# Designing an antibody Fv against a FeoA-like domain

This site on the ferrous iron transporter FeoA-like domain-containing protein mixes lysines, arginines and acidic residues with methionine, tyrosine and leucine. A binder must cover nonpolar surface while leaving each nearby charge either a partner or access to water.

Target: MSGPHEKKGTKMEQGQTMTLRDVPVGERARVKKLSGEGAVKRHIMDMGITKGVEVFVRKVAPLGDPLEVTVRGYELSLRKSEAENVLVERIA

Starting Fv: VH: QVQLQESGAGLVKPSETLSLTCGVAGGSVGSGVWSWIRQPPGKGLEWIGEINALLGTNYNPSLKSRVTISVDTSKSQFSLKLSSVTAADTAVYYCARLSDEEVEVPVIVYWGQGTLVTVSS VL: DIQMTQSPSILSASVGDRVTITCRASQSVGSLLAWYQQKPGKAPTLVIYDASTLASGVPSRFSGTESGTEFTLTISSLQPDDFATYYCQQYYSSSFTFGQGTKLEIK

A model of the two together, with the target as the first chain:
């Protein structure tokens, strides 16, 4: 048995799984899985959003959609309906 | 399904610019992530960089001051320019595509056949 | 940059042997590790991604494992088609790096 240190920090910790839609502005996440099918999944992958890729949520557009993200050094807009198909894990 | 073919001069003089083009069939170069990799004769693989059309580029930090990767969607091509070459840039150059429907990670799934570029006076 | 160090540089083996090739990362890369096979005069081909997932069409005699920063590629019973050079590659960082390669030769 190991790991005696008490938990610190906020309610949400590094490593929590969620969709990209719900990642807070200013946070980074790493793609774990794409859950969409067919054309939707293909479109997401063609934008360079694939498993293992780091995504930074830069901002949300004034009308609340789309998300503005950085992926592998380039910026792109992603609709919330697309982002909910991107399962991610938050990172520090 | 996606097919890639390198073309360009096989001999480049020192200090000049190495210029290669990759023709893409069986897919749209305007979507996806397209990459260049090189391999000096008898040596290992080195990632040069990548492009997503209209979104941007990401280059190997050790080469980025000399590298330009660009895309021409109307010709279904993407290109590599490597400036100020020396003998150390002699290598087989591969164009490539990351990912497909089955391989959902940013690894190389489709490779061109490779083309040798020799830097010699 | 994340360095990927392969060992051995050259491995001599016979058909039917079980062989293991090792790749060590200079820092944690999670499971974001791929293996490629390259035959002379040919482009590499993908064998394994996510440290242990076989690419489509790759024989089940290939397997990958990870422990910390150390990754292995194992071929359980070598076939003639398996003699090639093998490369690992990390894709944890946005700047991909490869191991130096392991040449698997017929003894």
């Amino acid at each position: 048995m190991s790991g005696p240190h008490e938990k610190k920090g906020t309610k949400m910790e590094q490593g929590q799984t969620m969709t990209l839609r719900d990642v807070p502005v200013g946070e980074r996440a790493r793609v774990k899985k794409l859950s969409g099918e067919g054309a939707v999944k293909r479109h997401i992958m063609d934008m360079g959003i694939t498993k293992g890729v780091e995504v930074f949520v830069r901002k949300v557009a004034p009308l609340g959609d789309p998300l503005e993200v950085t992926v592998r050094g380039y910026e792109l807009s992603l609709r919330k309906s697309e982002a909910e198909n991107v399962l991610v894990e938050r990172i520090a | 399904q996606v097919q890639l073919q390198e073309s360009g001069a096989g001999l480049v003089k020192p200090s000049e610019t190495l210029s290669l083009t990759c023709g893409v069939a069986g897919g749209s170069v305007g979507s996806g992530v397209w990459s260049w990799i090189r391999q000096p004769p008898g040596k290992g693989l080195e990632w040069i960089g990548e492009i997503n059309a209209l979104l941007g580029t990401n280059y190997n930090p050790s080469l980025k001051s000399r590298v330009t990767i660009s895309v021409d969607t109307s010709k279904s091509q993407f290109s590599l320019k490597l400036s100020s070459v020396t003998a150390a840039d002699t290598a087989v150059y591969y164009c490539a595509r990351l990912s497909d429907e089955e391989v959902e990670v940013p690894v190389i799934v489709y490779w061109g056949q490779g083309t040798l570029v020799t830097v010699s006076s | 940059d994340i360095q990927m160090t392969q060992s051995p540089s050259i491995l001599s083996a016979s058909v039917g042997d079980r062989v293991t090739i090792t790749c060590r990362a200079s820092q944690s890369v999670g499971s974001l590790l791929a293996w490629y096979q390259q035959k002379p005069g040919k482009a590499p081909t993908l064998v394994i991604y996510d440290a242990s997932t076989l690419a489509s069409g790759v024989p089940s005699r290939f397997s990958g494992t990870e422990s910390g920063t150390e990754f292995t590629l194992t071929i359980s019973s070598l076939q003639p088609d398996d003699f090639a050079t093998y490369y690992c590659q990390q894709y944890y960082s946005s700047s991909f790096t490869f191991g130096q390669g392991t040449k698997l030769e017929i003894k």

Each effect rests on how a structure predictor rates the interface, so structures and outcomes are computed, not measured. H: and L: mark the binder's heavy and light chains, target residues have no prefix, and numbering is sequential along each chain. Each candidate is built from and compared with the reference, the best design so far.

1. Problem: H:G32 forms a backbone hydrogen bond with D46, H:N58 grazes R72, and L:F96 rests against R72. What follows from H:G32→H, H:N58→D and L:F96→E? Solution: The candidate ranks far worse, with no reliable pose. Crowding near D46 or losing the ring against R72 may be responsible.

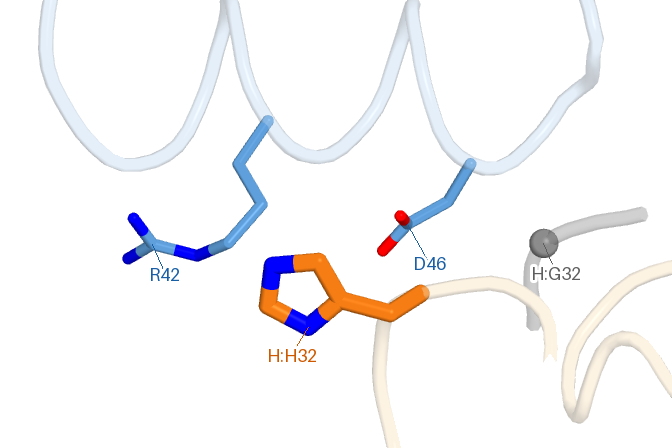
H:G32→H near R42 and D46, with the old side chain gray, the new one orange and target residues blue. These views use one predicted model apiece and draw its polar contacts as dashes; the text counts only contacts that most of the models share.

2. Problem: H:S31 hydrogen-bonds to D46, H:N58 brushes R72, and L:Y91 skims K51 and G52. How do H:S31→R, H:N58→E and L:Y91→R fare? Solution: They bring a large predicted loss. The pose is uncertain, so repulsion between L:R91 and K51 is only a possibility.

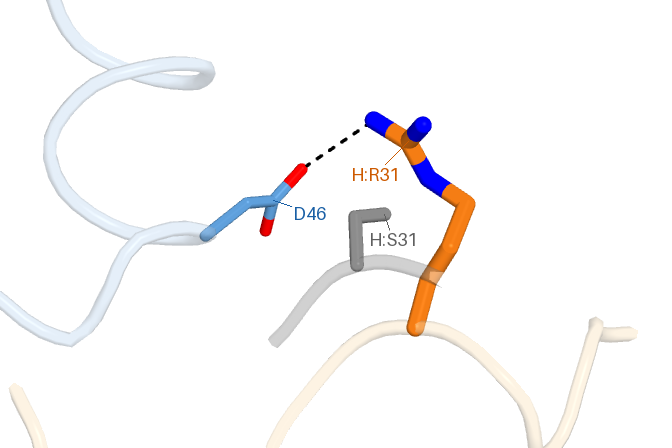
H:S31→R beside D46.

3. Problem: H:P106 in CDR-H3 meets V53. In CDR-L1, L:G30 lacks a steady contact and L:L32 lies against R30 and G52. What do H:P106→M, L:G30→Y and L:L32→Q do? Solution: The candidate is predicted to bind better and becomes the reference. H:M106 reaches G48, T50 and R72, L:Y30 meets R30, and L:Q32 hydrogen-bonds to the G52 backbone. Together these apparently outweigh contacts lost elsewhere.

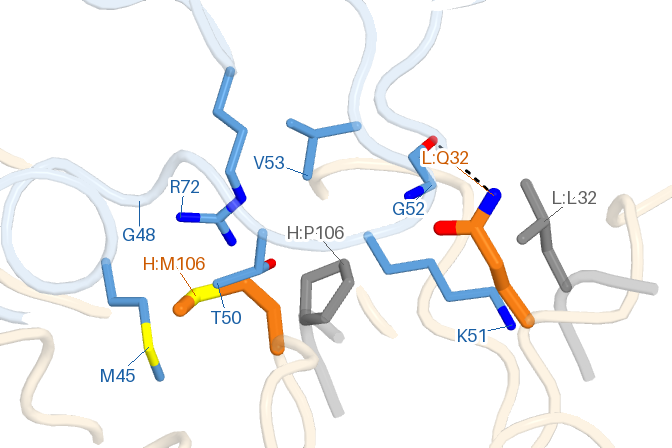
H:P106→M and L:L32→Q among G48, T50, G52, V53 and R72.

4. Problem: H:L55 covers M47, Y74 and L76, L:D50 forms a salt bridge with K51, and L:S94 grazes R72. What comes of H:L55→R, L:D50→K and L:S94→K? Solution: The ranking is about level, and the reference stays. H:R55 finds no steady partner and L:K50 faces the like-charged K51. New packing of L:K94 against R72 and G73, plus rearranged hydrogen bonds at D46 and M47, may compensate.

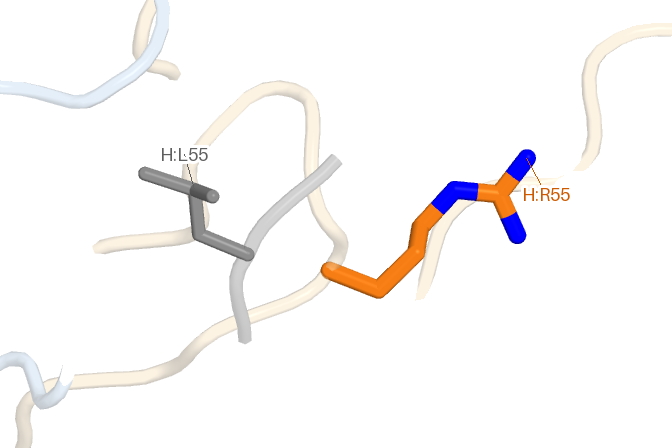
H:L55→R, with the old binder laid onto the new pose and no target residue close enough to draw.

5. Problem: H:V33 brushes D46 and R72, H:M106 contacts G48, T50 and R72, and L:Y92 skims R30. Where do H:V33→T, H:M106→P and L:Y92→D place the candidate? Solution: It scores below the reference. Proline only grazes T50, and the other new residues make no lasting contact. This suggests that methionine's reach matters, although its effect is not isolated.

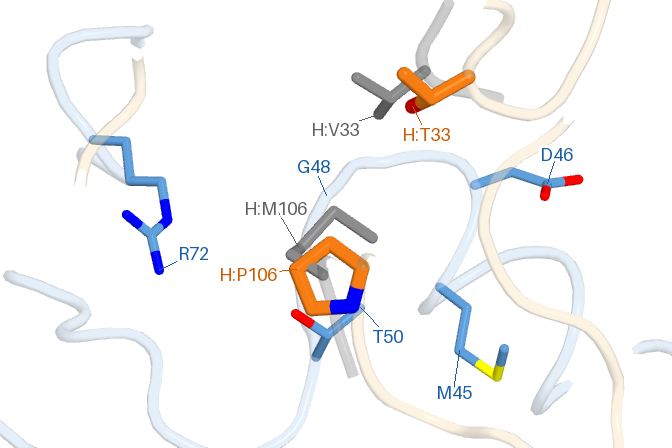
H:M106→P and H:V33→T near D46, G48, T50 and R72.

6. Problem: H:S31 hydrogen-bonds to D46, H:D100 grazes M45, and L:Y30 leans on R30. What happens with H:S31→K, H:D100→W and L:Y30→Q? Solution: Predicted binding is about the same, and the changes are not kept. Lysine touches D46 without the hydrogen bond, tryptophan finds no steady partner, and glutamine only brushes R30. L:Y92 now settles against R30, perhaps replacing the lost ring.

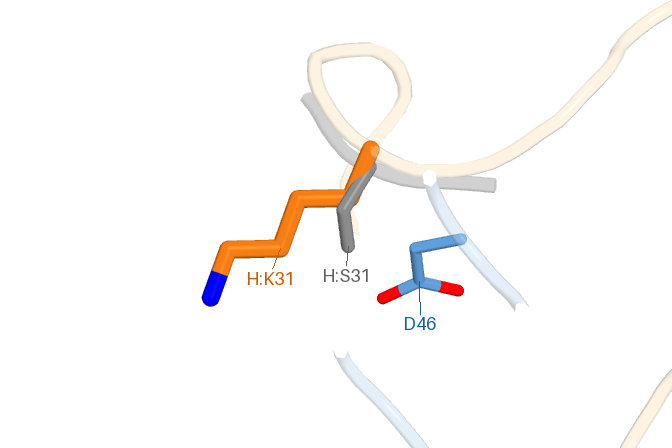
H:S31→K beside D46.

7. Problem: H:L55 covers M47, Y74 and L76, H:R97 pairs with D46, and H:M106 contacts G48, T50 and R72. What about H:L55→V, H:R97→D and H:M106→D? Solution: The candidate is predicted to bind far more weakly and cannot be placed reliably. Plausibly, H:D97 repels D46 while H:D106 puts a charge where methionine packed.

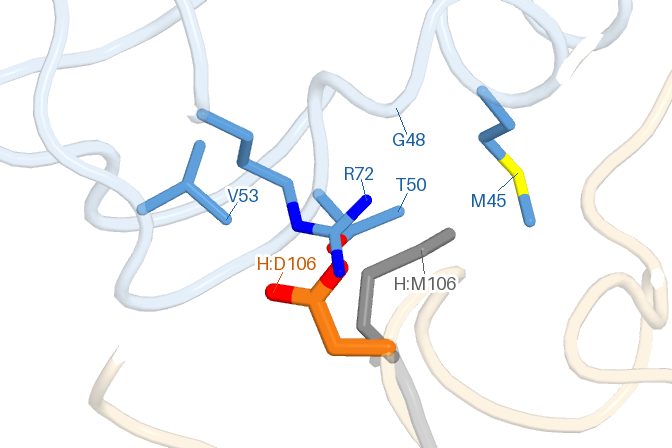
H:M106→D laid onto the reference pose, near G48, T50 and R72.

8. Problem: H:V33 skims D46 and R72, H:E101 now only grazes R42, and H:V109 has no steady target contact. How do H:V33→I, H:E101→L and H:V109→L compare? Solution: A predicted gain makes this the reference. H:L101 lies against K41 and R42, probably using their hydrocarbon stems, and H:E104, H:V105 and L:Y92 gain packing. H:I33 touches only lightly and H:L109 has no steady partner, so H:L101 is the likeliest contributor, though unproven.

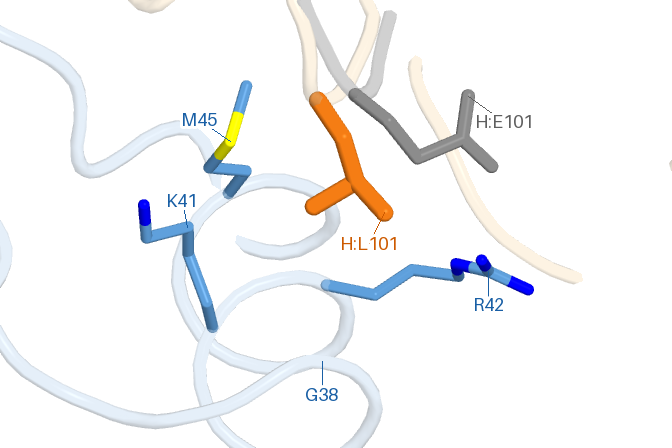
H:E101→L near G38, K41, R42 and M45.

9. Problem: H:G32 brushes D46, H:S99 brushes M45, and L:S94 rests on R72. What results from H:G32→D, H:S99→F and L:S94→K? Solution: The candidate scores far below the reference, without a dependable pose. L:S94→K also appears in the neutral candidate 4, so suspicion falls more on the acid beside D46 or the bulky phenylalanine.

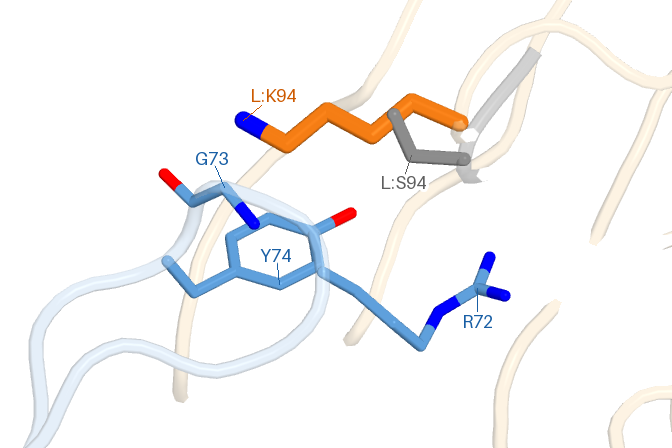
L:S94→K laid onto the reference pose, near R72, G73 and Y74.

10. Problem: H:G56 grazes Y74 and H:N58 lies against it, while H:E104 makes a salt bridge with K41 and a backbone hydrogen bond with K51. What do H:G56→W, H:N58→D and H:E104→Q yield? Solution: The predicted loss is large and the pose unresolved. Removing the charge that pairs with K41 could explain it, as could an oversized tryptophan or an acid at H:58.

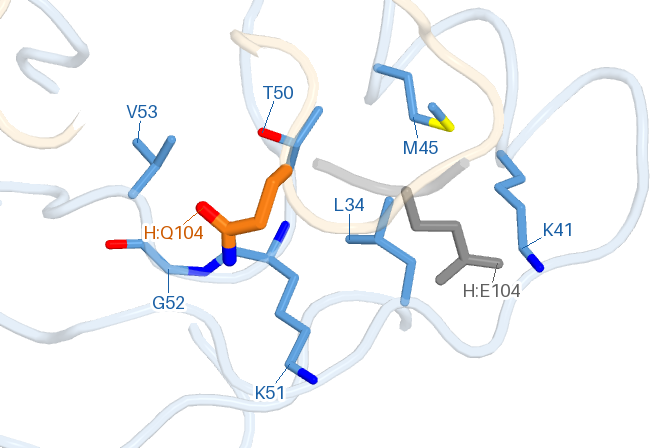
H:E104→Q laid onto the reference pose, near K41, M45 and K51.

11. Problem: In CDR-H3, H:S99 and H:V103 skim M45, and H:V105 leans on K51. How do H:S99→R, H:V103→I and H:V105→A rank? Solution: The candidate ranks worse. H:R99 contacts M45 and pairs with D46, but H:R97 loses its own salt bridge there. H:I103 has no steady contact and H:A105 merely brushes T50. The design seems to swap arginine partners while giving up packing.

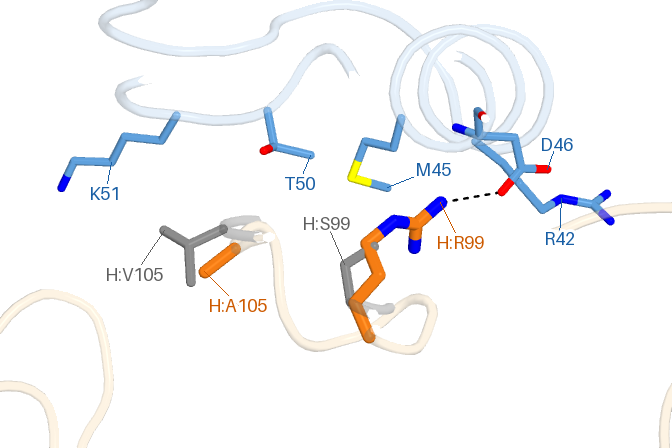
H:S99→R and H:V105→A near M45, D46, T50 and K51.

12. Problem: H:E50 in CDR-H2 forms a salt bridge with R72 and a hydrogen bond to Y74. What does H:E50→T do alone? Solution: The candidate is predicted to bind far worse. Threonine makes no steady contact, and the interface shifts, separating H:R97 from D46. Glutamate's charge and length appear to anchor the pose.

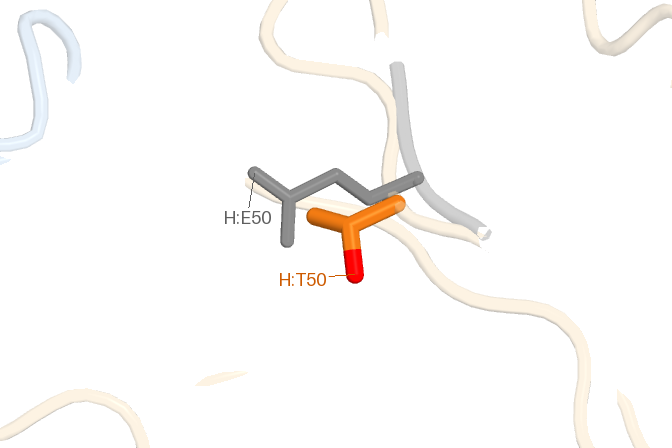
H:E50→T, with the old binder laid onto the new pose and no target residue close enough to draw.

13. Problem: H:I33 in CDR-H1 lightly touches D46, G48 and R72. What is the effect of H:I33→K? Solution: This single change brings a large predicted loss and leaves no trustworthy pose. Although D46 is nearby, lysine may be repelled by R72 or lose too much contact with water.

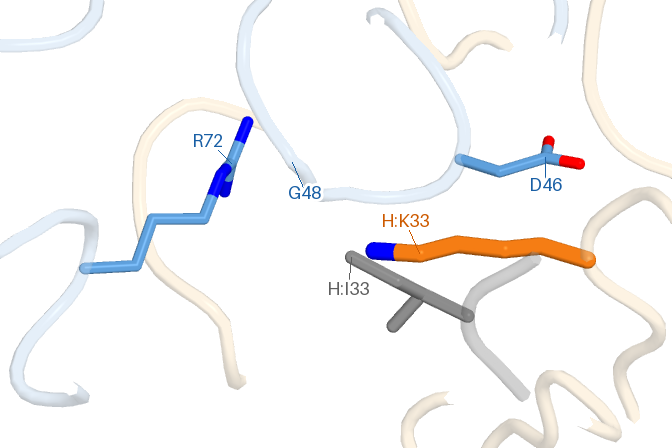
H:I33→K near D46, G48 and R72.

14. Problem: H:I33 skims D46, G48 and R72, H:T57 grazes Y74, and H:R97 pairs with D46. What follows from H:I33→R, H:T57→L and H:R97→L? Solution: The candidate ranks far worse, and its placement is uncertain. A positive charge at H:33 is again a likely cause, and removing the partner of D46 may add to it.

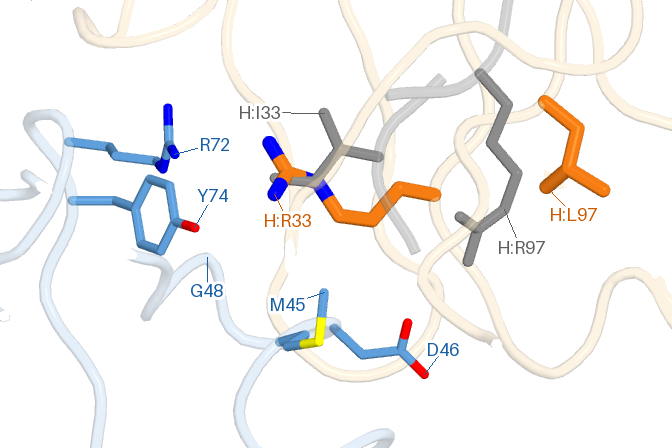
H:I33→R and H:R97→L near M45, D46, G48, R72 and Y74.

15. Problem: H:G56 in CDR-H2 makes only glancing contact with Y74. How does H:G56→L fare? Solution: The candidate is predicted to bind far more tightly and becomes the reference. Leucine lies against Y74 and L76, probably burying nonpolar surface that glycine leaves open. Nearby contacts rearrange: H:G32 and H:I33 engage D46, H:N52 moves its hydrogen bond from the D46 backbone to that of M47, and H:L55 leaves M47.

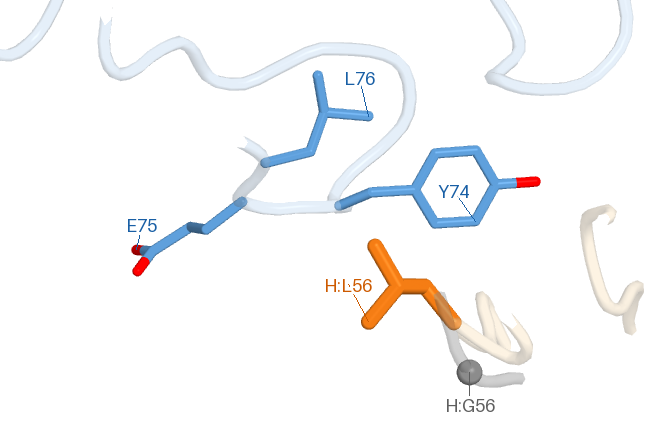
H:G56→L beside Y74, E75 and L76.

Candidate 15 is the best overall, ranking far better than the start with a confidently predicted interface. It carries H:V33→I, H:G56→L, H:E101→L, H:P106→M, H:V109→L, L:G30→Y and L:L32→Q.

Final Fv: VH: QVQLQESGAGLVKPSETLSLTCGVAGGSVGSGIWSWIRQPPGKGLEWIGEINALLLTNYNPSLKSRVTISVDTSKSQFSLKLSSVTAADTAVYYCARLSDLEVEVMVILYWGQGTLVTVSS VL: DIQMTQSPSILSASVGDRVTITCRASQSVYSQLAWYQQKPGKAPTLVIYDASTLASGVPSRFSGTESGTEFTLTISSLQPDDFATYYCQQYYSSSFTFGQGTKLEIK

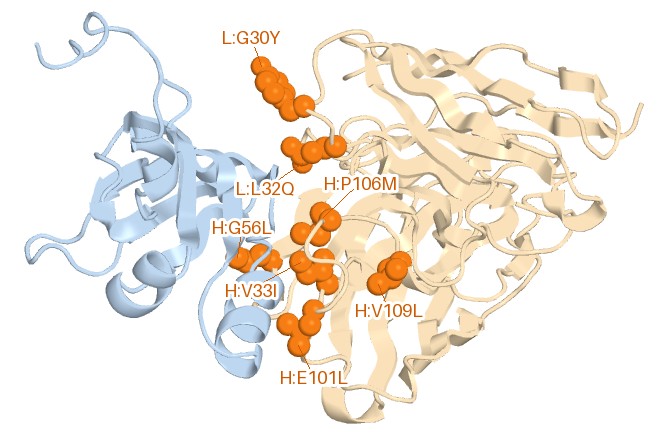
The final complex, with the target pale blue, the binder pale orange and side chains that differ from the start as orange spheres.

The predictions most clearly favor glutamate at H:50 for R72 and Y74, leucine at H:56 over Y74 and L76, and isoleucine over lysine at H:33, each supported by a single change. Grouped changes point less firmly to methionine at H:106 against G48, T50 and R72, leucine at H:101 along K41 and R42, glutamate at H:104 for K41, and glutamine at L:32 for the G52 backbone.

They disfavor positive charge at H:33 and, more tentatively, acids at H:58 or replacing H:G32 or H:R97, although the H:R97 salt bridge with D46 is absent from the final model. The favored binder keeps its acidic partners for R72 and K41 and adds nonpolar packing around them.